# Mutating a minibinder against a DUF1905 domain-containing protein

The target was a DUF1905 domain-containing protein from Actinomycetota bacterium.

Target sequence: MPYEFKTKGELFEWRGPAPFYFVKVDPKTSALIKQRSRALSYGWGVLHVNGEISGIKFETALIPKDETYYFPIKNAVRQTLDLQLDDEVRIEFNLGKGIA

Starting binder sequence: NEEEELLEKWMKRLIKLMKELRAAVDELVERPDSPELREKVERIFSEKVKALSEIFGDWIDPEEERENFRKYVDRKAAER

This is the structural model for those sequences.
């Protein structure tokens, strides 16, 4: 199945209760997501996604932040691909159906 | 490590709640007068917001999440 969206950005760490690793969705892709989300009457909210990085598939949720979405990178994916902070990560993904 | 495993388990729980909420809304729009389905939807939504707030409390506005959810439910009901 083809992916509707793709983004790229640098991997960074955010320390909440524990470390999370994110890529910020680029502004053009963020606008497309918002347009799609508005058509589905979501407004701004957490979005379920299915994605792929370098052949590794994963499921996660996009978190709205800073006028875009932060794309969490699961630890298993990061470790399998040996991703380092500040690496450019290219992600292809689809929004999950009817994200509440 | 154990900290990273707990965060991954937490993310899986969030995604499961989002999927359960979607399914519960699908049921509710088919039977909109069911008090049981309204209560189920509200419980799962509250659990989702609570889970989000545990990690992303400063990032997520609970009132905005509820308004977004209300719009989602209205959209699903109109599509029937």
């Amino acid at each position: 199945m083809p992916y509707e969206f793709k983004t790229k950005g640098e991997l960074f760490e955010w320390r909440g209760p524990a470390p999370f690793y994110f890529v910020k969705v680029d502004p053009k892709t963020s606008a497309l997501i918002k347009q799609r989300s508005r058509a589905l009457s979501y407004g701004w909210g957490v979005l379920h996604v299915n994605g792929e990085i370098s052949g590794i598939k994963f499921e996660t949720a996009l978190i709205p932040k800073d006028e875009t979405y932060y794309f969490p990178i699961k630890n298993a994916v990061r470790q399998t691909l040996d991703l380092q902070l500040d690496d450019e990560v290219r992600i292809e993904f689809n929004l999950g159906k009817g994200i509440a | 490590n154990e900290e990273e495993e707990l965060l991954e388990k937490w993310m899986k729980r969030l995604i499961k709640l989002m999927k359960e909420l979607r399914a519960a809304v699908d049921e509710l729009v088919e039977r909109p007068d069911s008090p049981e389905l309204r209560e189920k939807v509200e419980r799962i939504f509250s659990e989702k917001v609570k889970a989000l707030s545990e990690i992303f409390g400063d990032w997520i506005d609970p009132e905005e999440e509820r308004e977004n959810f209300r719009k989602y439910v209205d959209r699903k009901a109109a599509e029937r």

All structures and changes in binding described here came from computation, not from experiment.

## L to D at position 14, K to R at position 19

After L to D at position 14 and K to R at position 19, predicted affinity was far lower. In the binder's first helix, D14 hydrogen-bonded to target H48, but R19 lost the lysine's salt bridge to target E59, and the pose shifted. Either mutation could have been responsible. The starting design remained the running best.

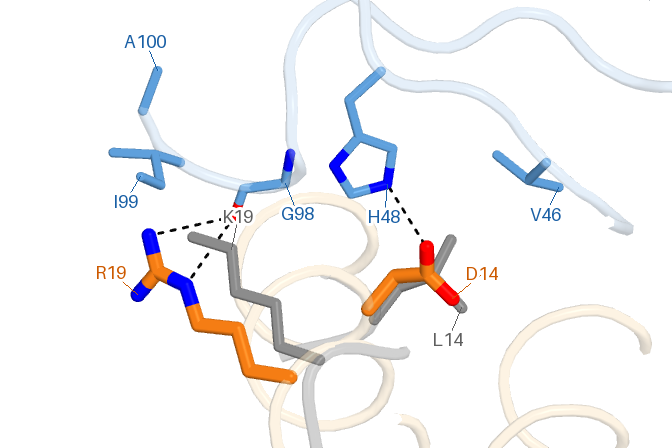
Binder positions 14 and 19 near target H48, I99 and A100, with the old binder overlaid on the new pose (old side chains gray, new orange, target blue). Throughout, dashed lines are the polar contacts of just the one model drawn; the description keeps to bonds found in a majority of the models.

## R to K at position 22, Y to F at position 72

With R to K at position 22 and Y to F at position 72, predicted affinity fell. K22 lacked the arginine's hydrogen bond to the backbone of target K97. That loss may have outweighed the closer fit of F72, in the third helix, against target S41, Y42, G43 and I99. Neither mutation was kept.

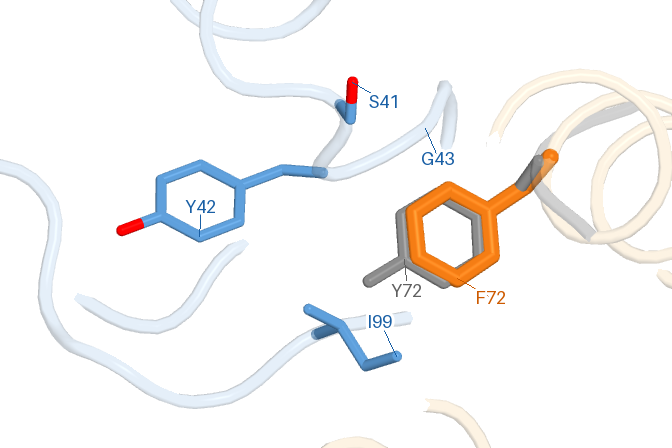
Y to F at position 72 near target S41, Y42, G43 and I99, with the old binder overlaid on the new pose.

## I to V at position 15

I to V at position 15 meant a probable large impairment of binding. Isoleucine had spanned target strand residues H48, E59 and T60, whereas valine reached only H48. The shorter side chain apparently left this patch poorly filled in this design, and the mutant was dropped.

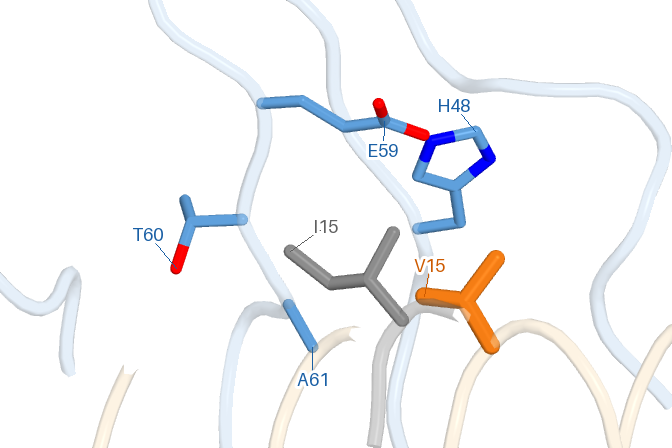
I to V at position 15 beside target H48, E59 and T60.

## E to D at position 8, N to S at position 68

After E to D at position 8 and N to S at position 68, predicted affinity was higher. D8 stayed against target K74 and added hydrogen bonds to the backbone of N75 and A76. In the third helix, S68 bonded to the target backbone at G43 as well as W44. Short polar side chains seemed to suit these exposed backbone groups, though their contributions could not be separated. This mutant became the running best.

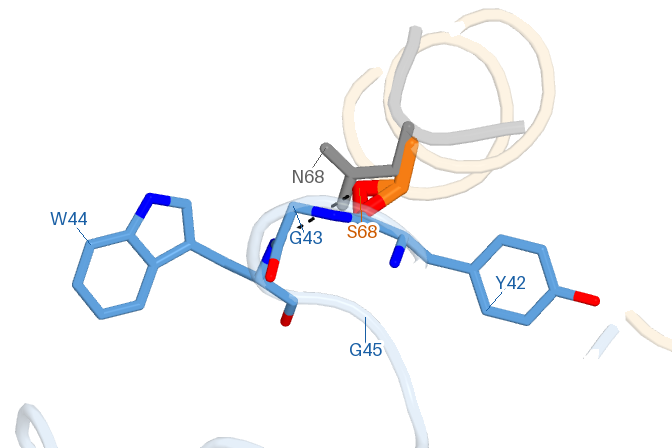
N to S at position 68 beside target Y42, G43, W44 and G45.

## L to V at position 7, I to V at position 15

With L to V at position 7 and I to V at position 15, predicted affinity rose. V7 nestled against target A18 and P19 as well as F20, and V15 now reached E59 alongside H48 and T60. Since V15 alone had fared badly, its effect probably depended on the surrounding mutations, perhaps through how the helix sat. Both valines joined the running best.

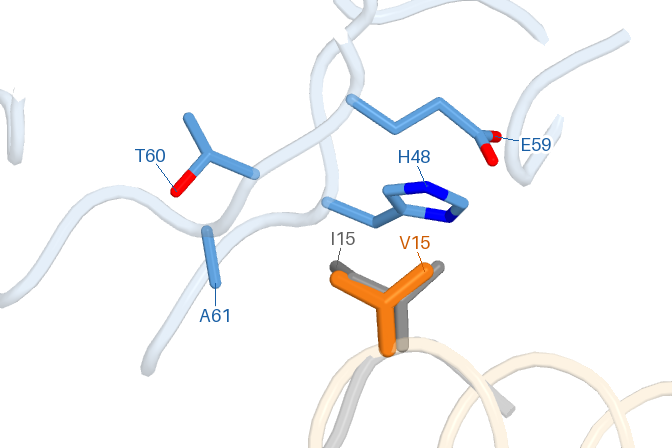
I to V at position 15 with target H48, E59, T60 and A61.

## M to L at position 18, W to V at position 59

M to L at position 18 with W to V at position 59 meant a probable severe impairment. M18 had lain along target V46, L47 and H48, while W59, in a binder loop, had covered target W14, F22, K65 and Y70. The mutant yielded no reliable pose to explain the decline and was discarded.

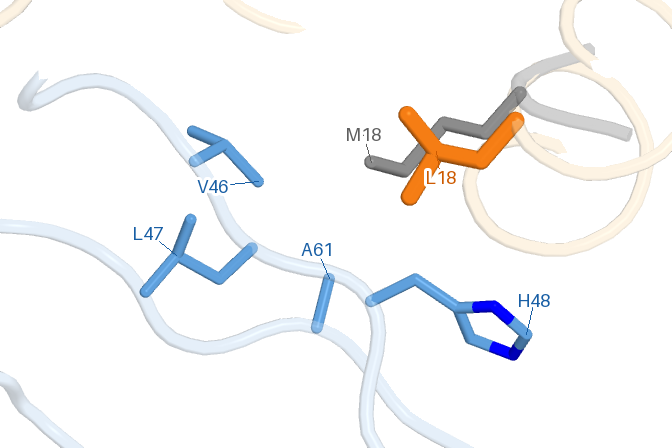
M to L at position 18 near target V46, L47 and H48.

## W to E at position 59, E to Y at position 65

After W to E at position 59 and E to Y at position 65, predicted affinity was much lower. Of the tryptophan's target partners, E59 retained only W14, and a charged group is a poor match for aromatic surface. Binder Y65 also traded a hydrogen bond to the target backbone at V46 for one at P64. The running best stood.

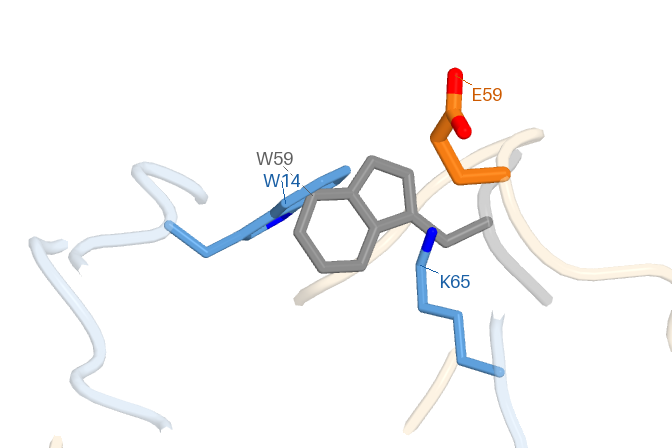
W to E at position 59 near target W14 and K65, with the old binder overlaid on the new pose.

## E to D at position 3, L to D at position 14

With E to D at position 3 and L to D at position 14, predicted affinity fell steeply, and the mutant was rejected. E3 had formed a salt bridge with target R15, while L14 had only grazed target A61. No trustworthy pose emerged. Both mutants carrying D14 fared badly, suggesting that leucine supported the binder's own fold, though it was never changed alone.

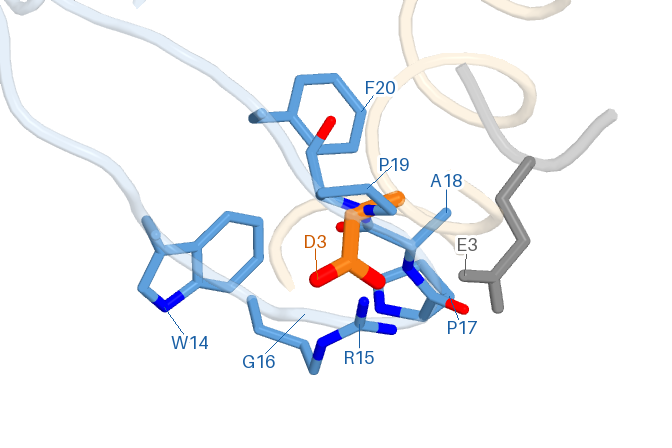
E to D at position 3 near target R15 and P19, with the mutant overlaid on the earlier pose.

## R to S at position 22

R to S at position 22 was a probable wash for binding. Serine gave up hydrogen bonds to target H48 and G98 but found the backbone of K97, while binder M18 gained a backbone bond to target I99. These exchanges may have balanced out. R22 stayed.

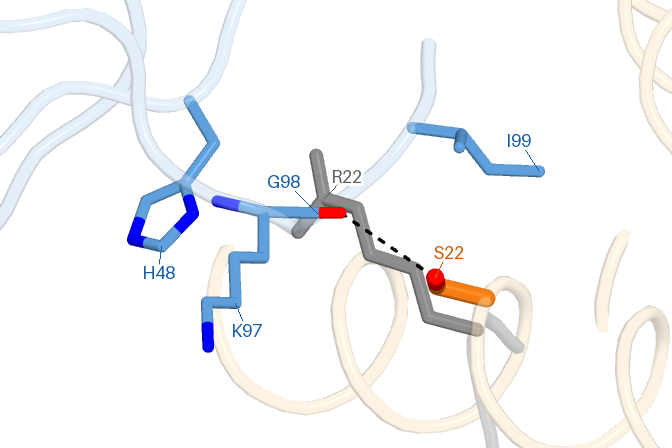
R to S at position 22 among target H48, K97, G98 and I99.

## M to L at position 11

After M to L at position 11, predicted affinity was about the same. Leucine preserved the first helix's contact with target F20 and also touched P72 and K74. Either hydrophobic side chain seemed adequate, and M11 was retained.

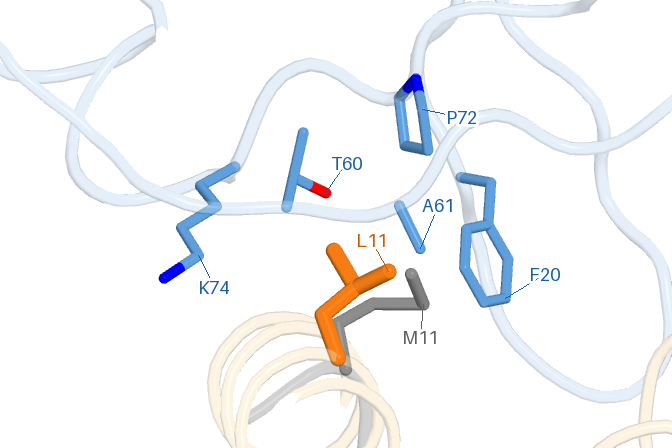
M to L at position 11 near target F20, P72 and K74.

## E to Y at position 4, I to V at position 55

With E to Y at position 4 and I to V at position 55, predicted affinity stayed roughly where it was. Y4 exchanged a salt bridge to target R78 and a hydrogen bond to Q79 for contact with P19 and a bond to Y21. In the second helix, V55 touched target W14 and P17 besides F20. Gains and losses may have cancelled, and neither mutation was adopted.

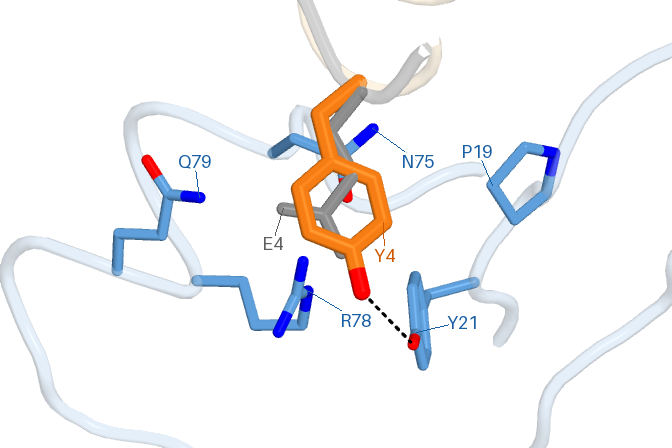
E to Y at position 4 among target P19, Y21, N75, R78 and Q79.

## V to W at position 7

V to W at position 7 meant a probable major impairment. Valine had fitted against target A18, P19 and F20, where leucine had also been accommodated. Tryptophan was presumably too bulky, although there was no dependable pose to confirm a clash. V7 stayed.

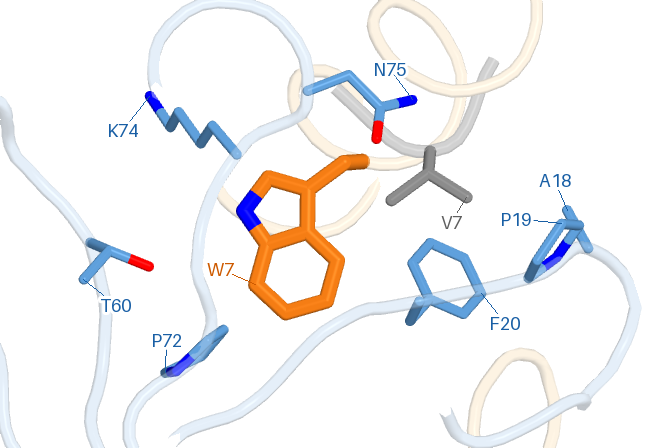
V to W at position 7 near target A18, P19 and F20.

## K to D at position 12

After K to D at position 12, predicted affinity was higher. The lysine, in the first helix, had made no lasting target contact, whereas aspartate formed a salt bridge with target K74. Reversing the charge likely turned mild repulsion into attraction. This mutant became the running best.

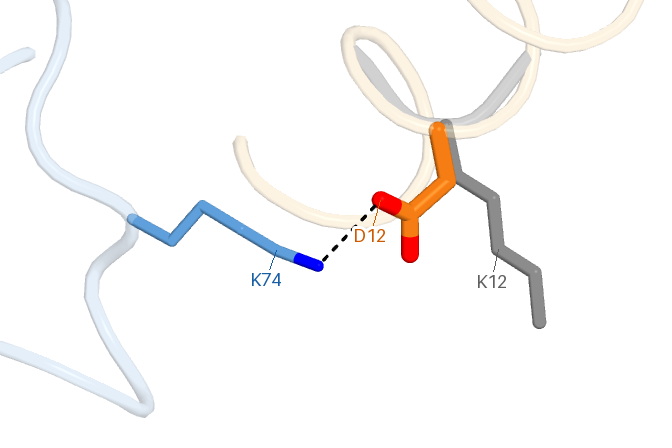
K to D at position 12 beside target K74.

## W to F at position 10

With W to F at position 10, predicted affinity hardly moved. The smaller ring let go of target P17 and A18 but held F20, suggesting that this aromatic contact mattered most. The running best kept W10.

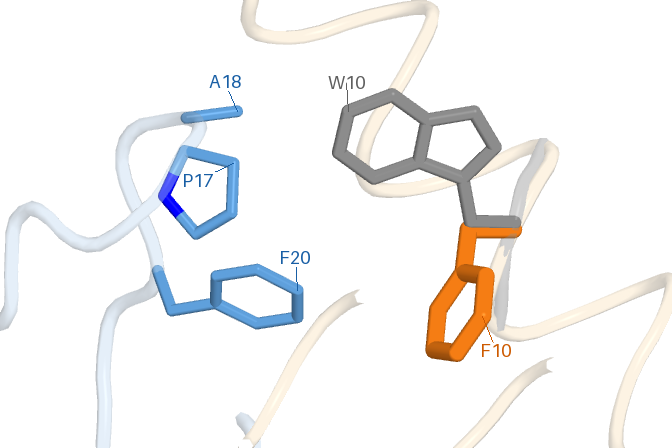
W to F at position 10 near target P17, A18 and F20.

## E to K at position 54, I to V at position 60

E to K at position 54 with I to V at position 60 was a probable wash. Either residue at 54 only brushed target P17, and V60 lost the isoleucine's faint contact with target V46 and I63. Both positions appeared peripheral, and neither mutation was carried forward.

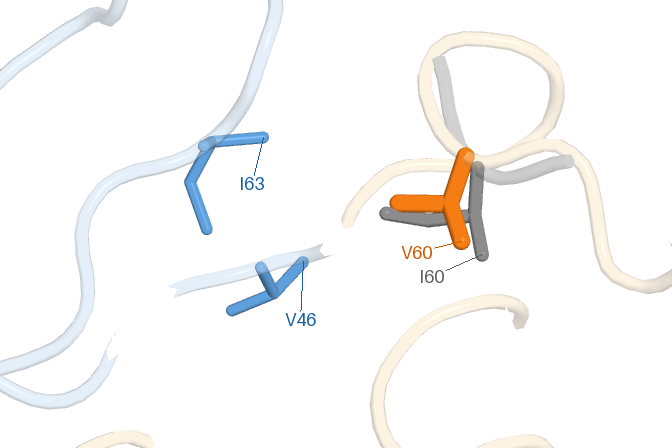
I to V at position 60 near target V46 and I63.

## I to G at position 55, W to V at position 59

After I to G at position 55 and W to V at position 59, predicted affinity was far lower. G55 scarcely reached target F20, and V59 touched target I63 and K65 but abandoned W14, F22 and Y70. Stripping hydrophobic bulk from this aromatic patch was the likely cause, and glycine may also have loosened the helix. The mutant was set aside.

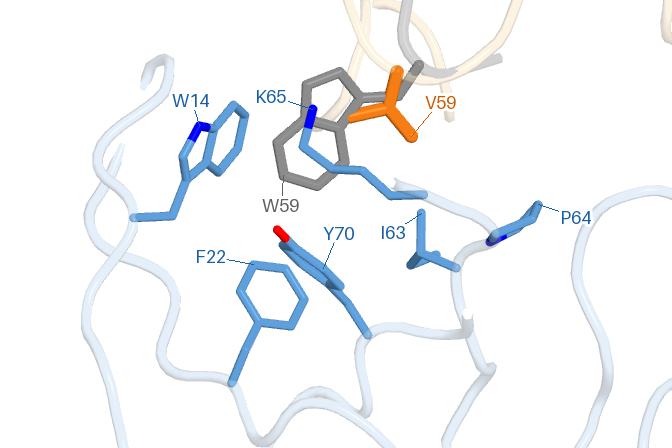
W to V at position 59 among target W14, F22, I63, K65 and Y70.

## M to L at position 18, W to V at position 59

With M to L at position 18 and W to V at position 59, now in the design carrying D12, predicted affinity fell. L18 still met target V46 and H48, exchanging L47 and A100 for G98 and I99. V59 held only target K65, again pointing to the lost aromatic contacts, though neither mutation was isolated. The running best was unchanged.

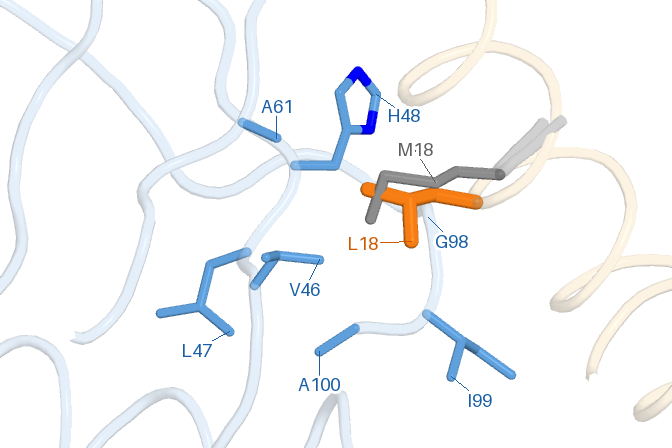
M to L at position 18 near target V46, H48, G98 and I99.

## What this target wants from a binder

The best design overall carried V7, D8, D12, V15 and S68. It had a confidently modelled interface and far better predicted binding than the start.

Final binder sequence: NEEEELVDKWMDRLVKLMKELRAAVDELVERPDSPELREKVERIFSEKVKALSEIFGDWIDPEEERESFRKYVDRKAAER

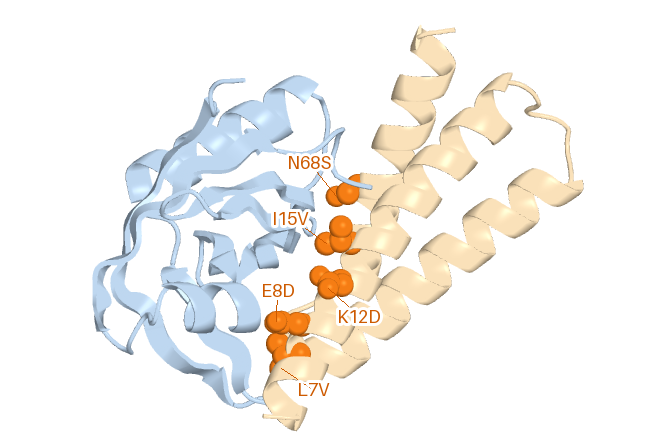
The final complex, with the target pale blue, the binder pale orange and the mutated side chains as orange spheres.

The predictions favored hydrophobic cover for the target's aromatic strands. Binder positions 7, 10, 11, 55 and 56 surrounded target F20, with a compact side chain at 7, an aromatic ring at 10 and aliphatic residues at 11 and 55. W59 covered target W14, F22 and Y70, and every mutant replacing it fared worse, always alongside another mutation. M18 and V15 lay against the strands around target H48, although valine's value depended on context.

Among polar contacts, the predictions favored acidic residues near target K74, most clearly D12, and the pairing of D8 and S68, whose short side chains reached target backbone. Positions 4, 54 and 60 tolerated the changes tried, as did 22 with serine. They argued against tryptophan at 7 and, less directly, against aspartate at 14, glycine at 55 and anything small or charged at 59.